Mutating a minibinder against a DUF2283 domain-containing protein

A glutamate on one strand of the target, a DUF2283 domain-containing protein from Planctomycetota, lay where the strand and the helix of an 88-residue minibinder converged. All structures and effects described here came from computation, not from experiment.

Target sequence: MKDRYLEITFRKGKPLAAYLYLTGKKGVQCVKAIKIDEGLIADYDQNGVPIGLEIVSPATASVQQIKDALEKLHVEPISENELAPINGV

Starting binder: SAAKRAAAARARRILAEIERHERILSAGYSPEQMQAIIREQGLVHRYGEGNPDKPEVRYMTIPEFRKFLERRIKYLRMDLADELAKLQ

The predicted pose of the binder on its target:
């Protein structure tokens, strides 16, 4: 089971928001959030570990923007396949 | 100035959206009412590679809908703070 996955929310067939879970741990709570780029918010746990990336507008977010954000968070690079649902395949 | 007027207008719109989300969270809807809201809004999740336990597409659960609203309020409050700072 992979620990990292993308969750995309659609409203009546249109992408509304997305959330990239960076950890598979249950019960982990976001205690801090930082805007790391336009439309991207990093969520952190109580130990300062990044646990999620909020993608405020998946329709306008770019793959490169998300990749750059993950580099800033010092997490493993993401493949285009992991992000494919954001492009509305 | 024009920049300050634009920031004020955006701040008001952001605040209204926050209040709309907060009303849903605080309304005391029954589980049946919440499910009806989710279905009427057509709120579904789609999951990418890496989550084998989730179907490709399904309606949000009620806990997922509450978390979704809370996340949106969180980032809207951050955007609101940014807009309000421009009115200084």

That glutamate was Glu7. The binder's first strand, around Val44 to Gly48, paired backbone to backbone with the target strand carrying it, while the binder's third helix reached across to target Ile41 and Lys35. Each mutant was compared with the baseline, the best design up to that point. Mutations always refer to the binder.

Following Arg71Met and Arg72Gln, both in the third helix, the binder was predicted to bind much less tightly. Arg71 had formed a salt bridge with target Glu7, hydrogen-bonded to Tyr21 and rested against Tyr19, whereas Arg72 only grazed target Leu16 and Ala17. The mutant could not be placed reliably on the target. Methionine offers neither arginine's charge nor its hydrogen-bond donors, making position 71 the likelier cause.

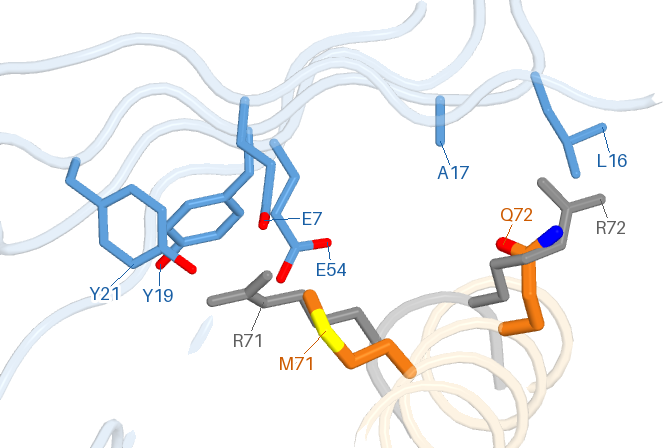
Arg71Met and Arg72Gln near target Glu7, Tyr19 and Tyr21, with old side chains gray, new ones orange and target residues blue. Throughout, dashed lines are the polar contacts of just the one model drawn; the text counts only contacts that most of the models share.

With Gln41Glu in the second helix and Met78Phe in the third, the modelled binder held the target more tightly, and this mutant became the baseline. Gln41 had hardly reached target Arg11 and Lys12, but Glu41 made a salt bridge to the former and a backbone hydrogen bond to the latter. Phe78 kept methionine's contacts with target Ala33, Ile34 and Ile41 and added Lys35, although binder Asp79 lost its salt bridge to that lysine. Either the new charge pair or the broad ring on a hydrophobic patch could have helped.

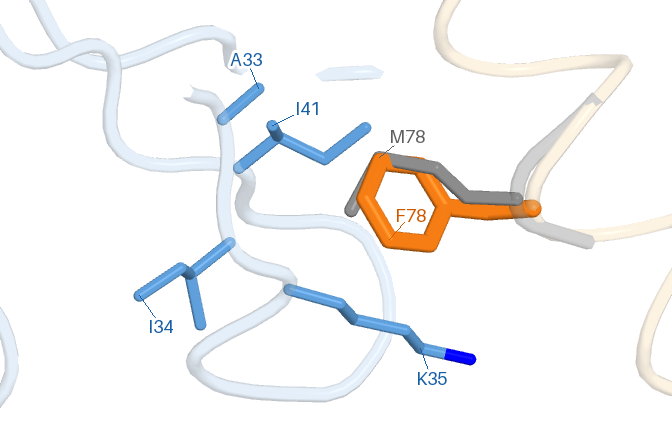
Met78Phe beside target Ala33, Ile34, Lys35 and Ile41.

After Glu40Asp and Arg71Val, the complex showed severely impaired predicted binding. Glu40, in the second helix, had merely brushed target Lys12. Short, nonpolar valine could not reproduce Arg71's links to target Glu7 and Tyr21, and again no dependable binding arrangement emerged, adding to the suspicion that the arginine was an anchor.

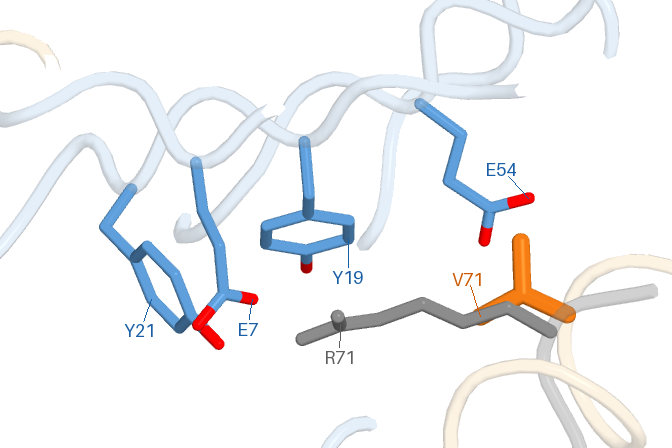
Arg71Val with target Glu7, Tyr19, Tyr21 and Glu54.

Computed affinity after Glu41Gln and Arg72Trp stood about level with the baseline, which was retained. Gln41 gave up the salt bridge to target Arg11 and the backbone bond to Lys12, while Trp72 spread from target Leu16 onto Ala17 and Val56. The added hydrophobic contact may have offset the loss, or neither change mattered much.

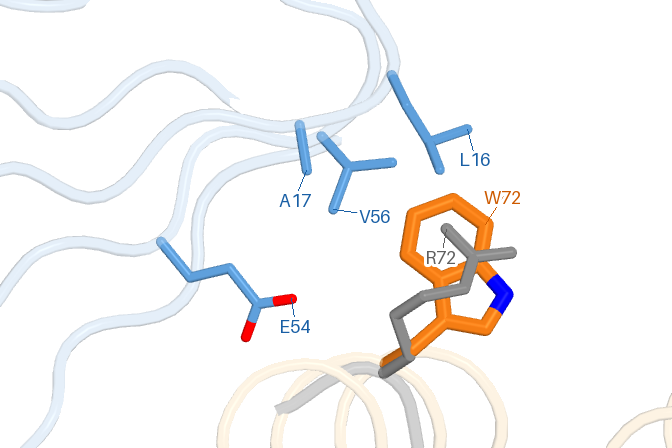
Arg72Trp near target Leu16, Ala17 and Val56.

According to the structural model, the loop mutations Asn51His and Met60Thr decreased binding. His51 lay against target Tyr5 as asparagine had, but the shorter Thr60 no longer kept methionine's contact with target Thr9. Binder His45 also lost its hydrogen bond to target Glu7, and binder Arg20 came close to the similarly charged target Arg11. Any of these differences might have contributed.

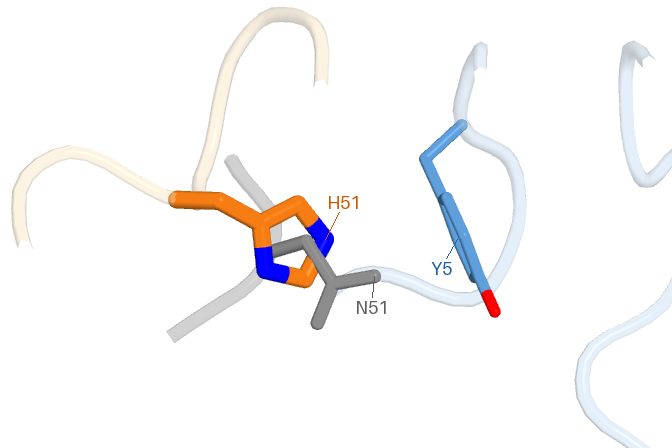
Asn51His next to target Tyr5.

Once Leu43Ala in the first strand and Lys54Leu in a loop were introduced, binding was expected to decrease. Lys54's faint contact with target Tyr5 vanished, and Ala43 lost leucine's packing against target Arg11. The binder shifted: backbone bonds to target Phe10 and Lys12 passed from Val44, Glu41 and Gly42 to Ala43 and Glu40, and binder Arg20 pressed against target Arg11. Leucine's bulk may have helped keep the strands aligned.

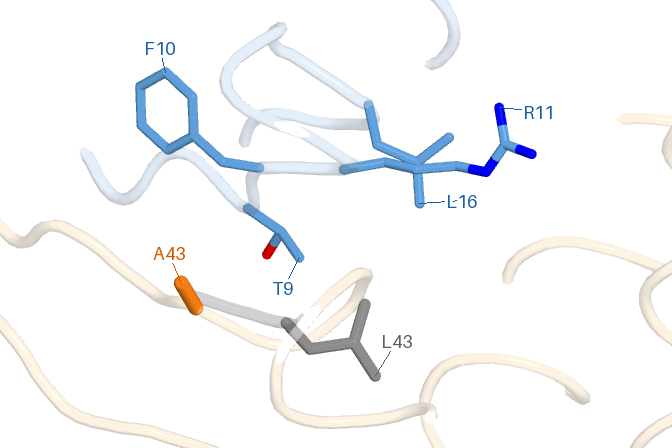
Leu43Ala alongside target Thr9, Phe10, Arg11 and Leu16.

Following Arg71Leu and Phe78Tyr, the binder was predicted to bind far less tightly. No trustworthy complex was obtained to compare with Arg71's polar network or Phe78's packing around target Ile34 and Ile41. Leucine cannot pair with target Glu7, so the result resembled the earlier replacements of Arg71 and said little about tyrosine at position 78.

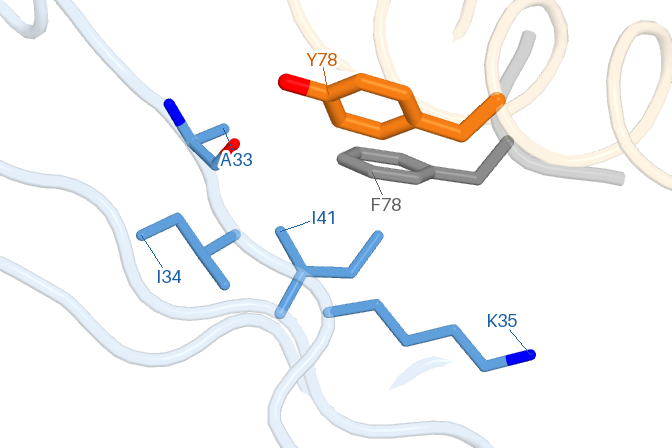
Phe78Tyr, overlaid on the baseline's pose, with target Ala33, Ile34, Lys35 and Ile41.

With Val44Leu in the strand and Asp82Gln in the third helix, the modelled binder held the target much more loosely. Leu44 preserved the backbone bond to target Phe10 but lost valine's packing against it, and Gln82 reduced a salt bridge with target Lys35 to a neutral hydrogen bond. Beta-branched valine suits strands better than leucine does, and a carboxylate attracts lysine more than an amide does, so both mutations were plausible causes.

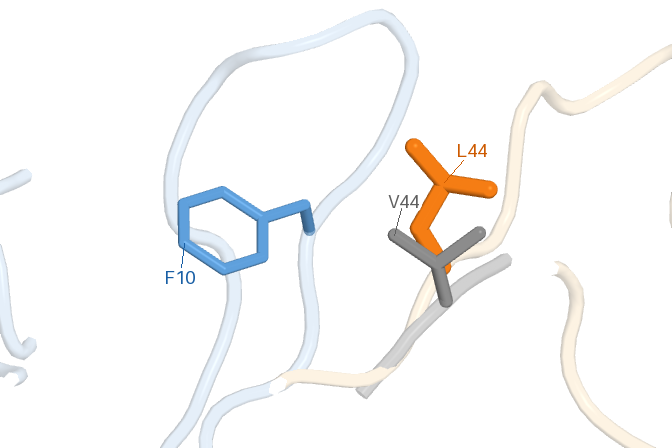
Val44Leu beside target Phe10.

After Arg46Gln in the strand and Tyr75Ala in the third helix, the complex showed improved predicted binding, and both mutations entered the baseline. Gln46 kept the backbone bond to target Ile8 and the packing on Phe10. Ala75 still touched target Val56 but, unlike tyrosine, did not reach target Ile41. The contacts did not explain the gain, though alanine favors helices and a smaller side chain may have let this one settle.

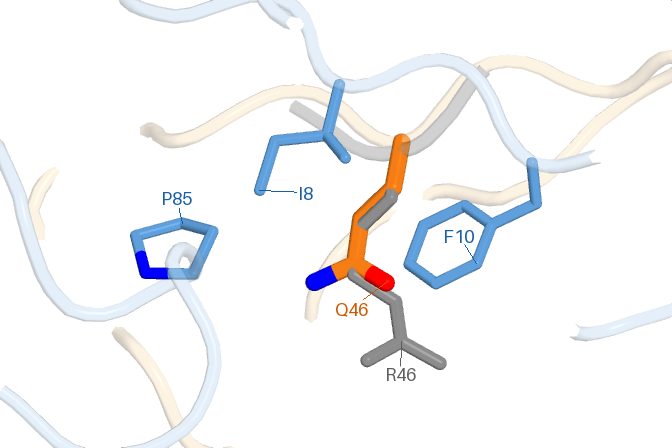
Arg46Gln near target Ile8, Phe10 and Pro85.

Computed affinity after Glu41Trp and Phe68Tyr stood roughly level with the baseline, so neither was kept. Trp41 exchanged the salt bridge with target Arg11 for contact with Leu16, while Tyr68, in the third helix, left Leu16 and stayed on target Thr9. The strand pairing also rearranged, with binder Leu43 replacing Val44 as the backbone partner of target Phe10. The salt bridge again appeared replaceable.

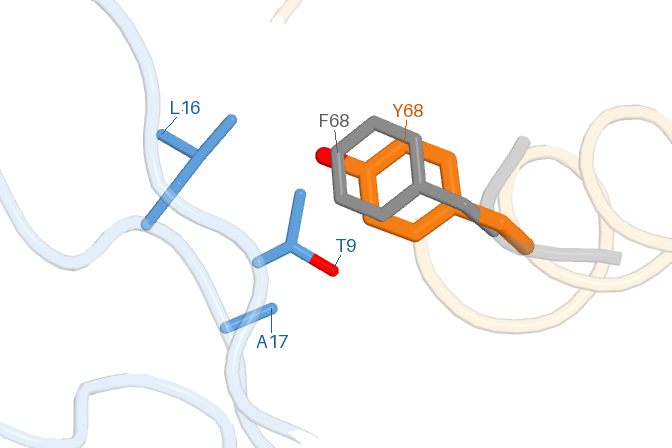
Phe68Tyr with target Thr9, Leu16 and Ala17.

According to the structural model, Glu41Gln and Phe78Met, which restored both starting residues, decreased binding. Gln41 lost the salt bridge to target Arg11, and Met78 touched the same target residues as phenylalanine. Binder His45 lost its hydrogen bond to target Glu7, and Ala75 left target Val56. Since other mutants had shed the Glu41 salt bridge without a net penalty, the rigid ring at 78 seemed the more important feature, although it was never tested alone.

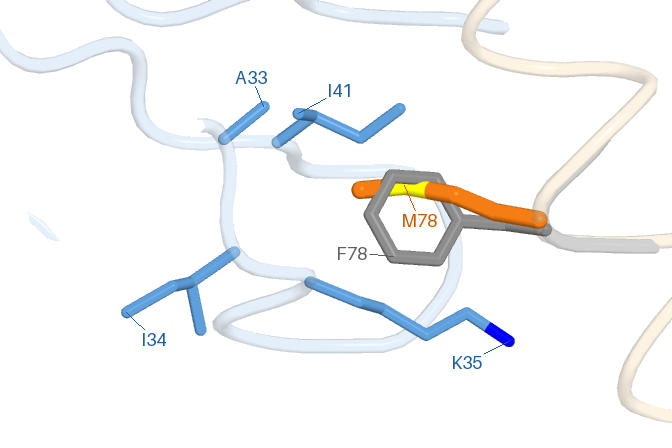
Phe78Met against target Ala33, Ile34, Lys35 and Ile41.

Once His45Asn in the strand and Glu49Asp in the following loop were introduced, binding was expected to increase, and this mutant became the baseline. Asn45 retained the hydrogen bond to target Thr9 and still lay against Glu7, but no longer hydrogen-bonded to it. Asp49 lost a backbone-mediated bond to target Lys2, and binder Arg72 came away from target Leu16. The gain was not evident from these contacts; a compact polar residue may simply have fitted better beside Glu7.

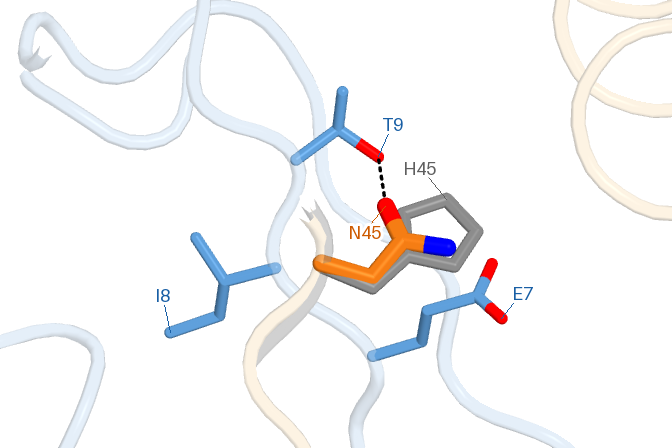
His45Asn beside target Glu7, Ile8 and Thr9.

Following Gly48Leu and Phe68Leu, the binder was predicted to bind about as tightly as the baseline, which stayed in place. Leu48, at the end of the strand, kept the backbone bond to target Leu6 and added contact with Pro85. Leu68 only skimmed target Thr9 and Leu16, where phenylalanine had packed, while binder Arg72 regained Leu16. Gains and losses may have cancelled.

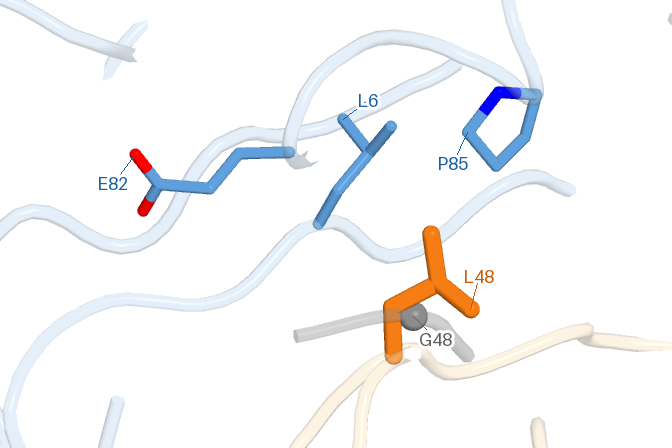
Gly48Leu near target Leu6 and Pro85.

With Leu43Trp and Arg71His, the modelled binder held the target far more loosely. Trp43 extended from target Arg11 onto Thr9 and Leu16, and binder Arg72 gained contacts with target Leu16 and Val56. His71, however, kept only Tyr19 among arginine's target partners, losing Glu7, Tyr21 and Glu54. Histidine is shorter and mostly uncharged, and the extra packing elsewhere apparently could not replace the arginine's polar interactions.

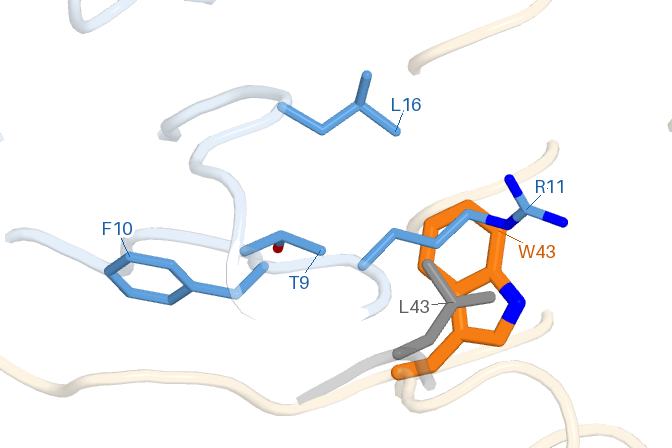
Leu43Trp alongside target Thr9, Phe10, Arg11 and Leu16.

After Glu41Gly and Gly48Ser, the complex showed essentially unchanged predicted binding, and the baseline was kept. Gly41 could make no salt bridge to target Arg11, and Ser48 maintained the backbone bond to target Leu6. Both positions seemed permissive, 48 presumably because its pairing relied on the main chain.

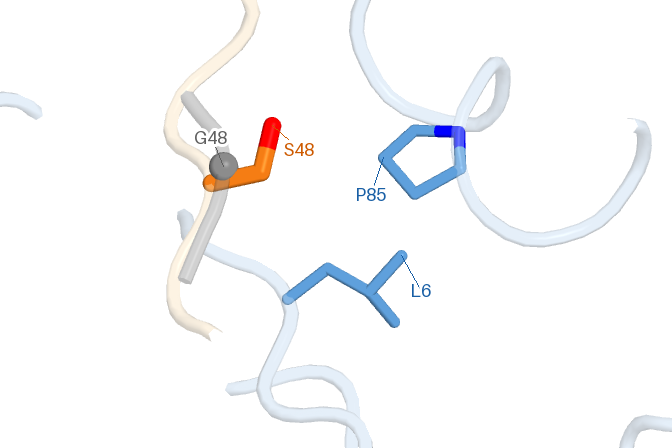
Gly48Ser near target Leu6 and Pro85.

Computed affinity after Gln46Met and Lys74Arg stood about level with the baseline, so these mutations were also set aside. Met46 kept glutamine's contacts and added packing against target Ile8. Arg74, in the third helix, preserved the salt bridge to target Asp43 but lost lysine's packing on target Ala33 and Ile41. Hydrophobic contact was traded between sites, and either basic residue could pair with the aspartate.

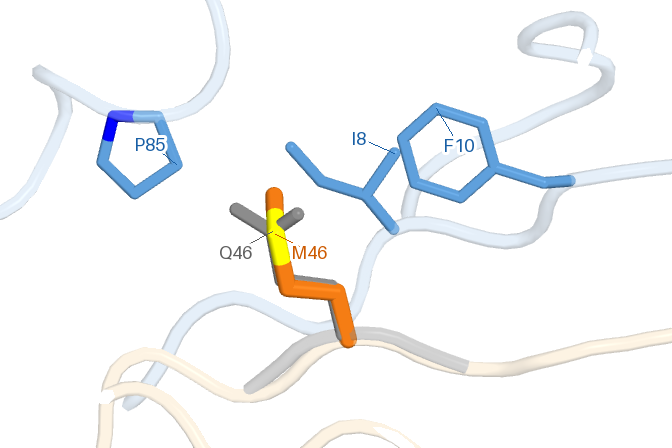
Gln46Met with target Ile8, Phe10 and Pro85.

The best design overall therefore carried Gln41Glu, His45Asn, Arg46Gln, Glu49Asp, Tyr75Ala and Met78Phe. It was predicted to bind far better than the starting binder, with a confidently modelled interface.

Final binder: SAAKRAAAARARRILAEIERHERILSAGYSPEQMQAIIREEGLVNQYGDGNPDKPEVRYMTIPEFRKFLERRIKALRFDLADELAKLQ

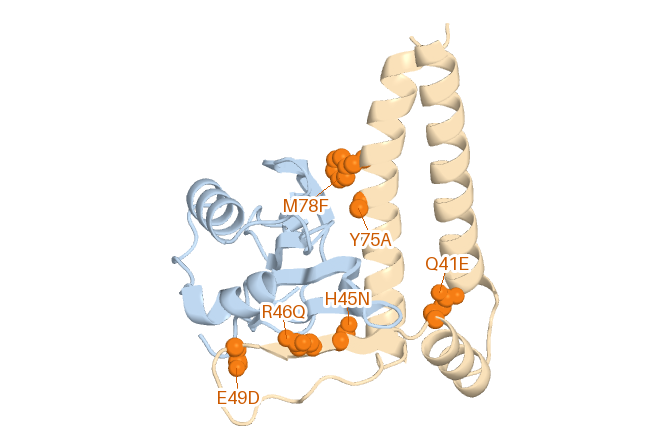
The final complex, with the target pale blue, the binder pale orange and side chains that differ from the start shown as orange spheres.

The predictions favored, above all, a long, positively charged arginine at binder position 71, engaging target Glu7, Tyr19 and Tyr21; every mutant lacking it fared far worse, though each carried a second mutation. They also favored a strand paired with the target backbone from Leu6 to Lys12, with leucine at 43, valine at 44, a compact polar residue at 45 and a neutral one at 46, and methionine at 60 against target Thr9. Along the helix, the preferred combination was a basic residue at 74 for target Asp43, alanine at 75, phenylalanine at 78 on the patch around target Ile34 and Ile41, and aspartate at 82 for target Lys35. Binder positions 41, 48, 68 and 72 appeared more tolerant. The changes to avoid, on these paired predictions, were replacing Arg71, trimming the side chains at 43 or 60, and disturbing Val44 or the charge at 82.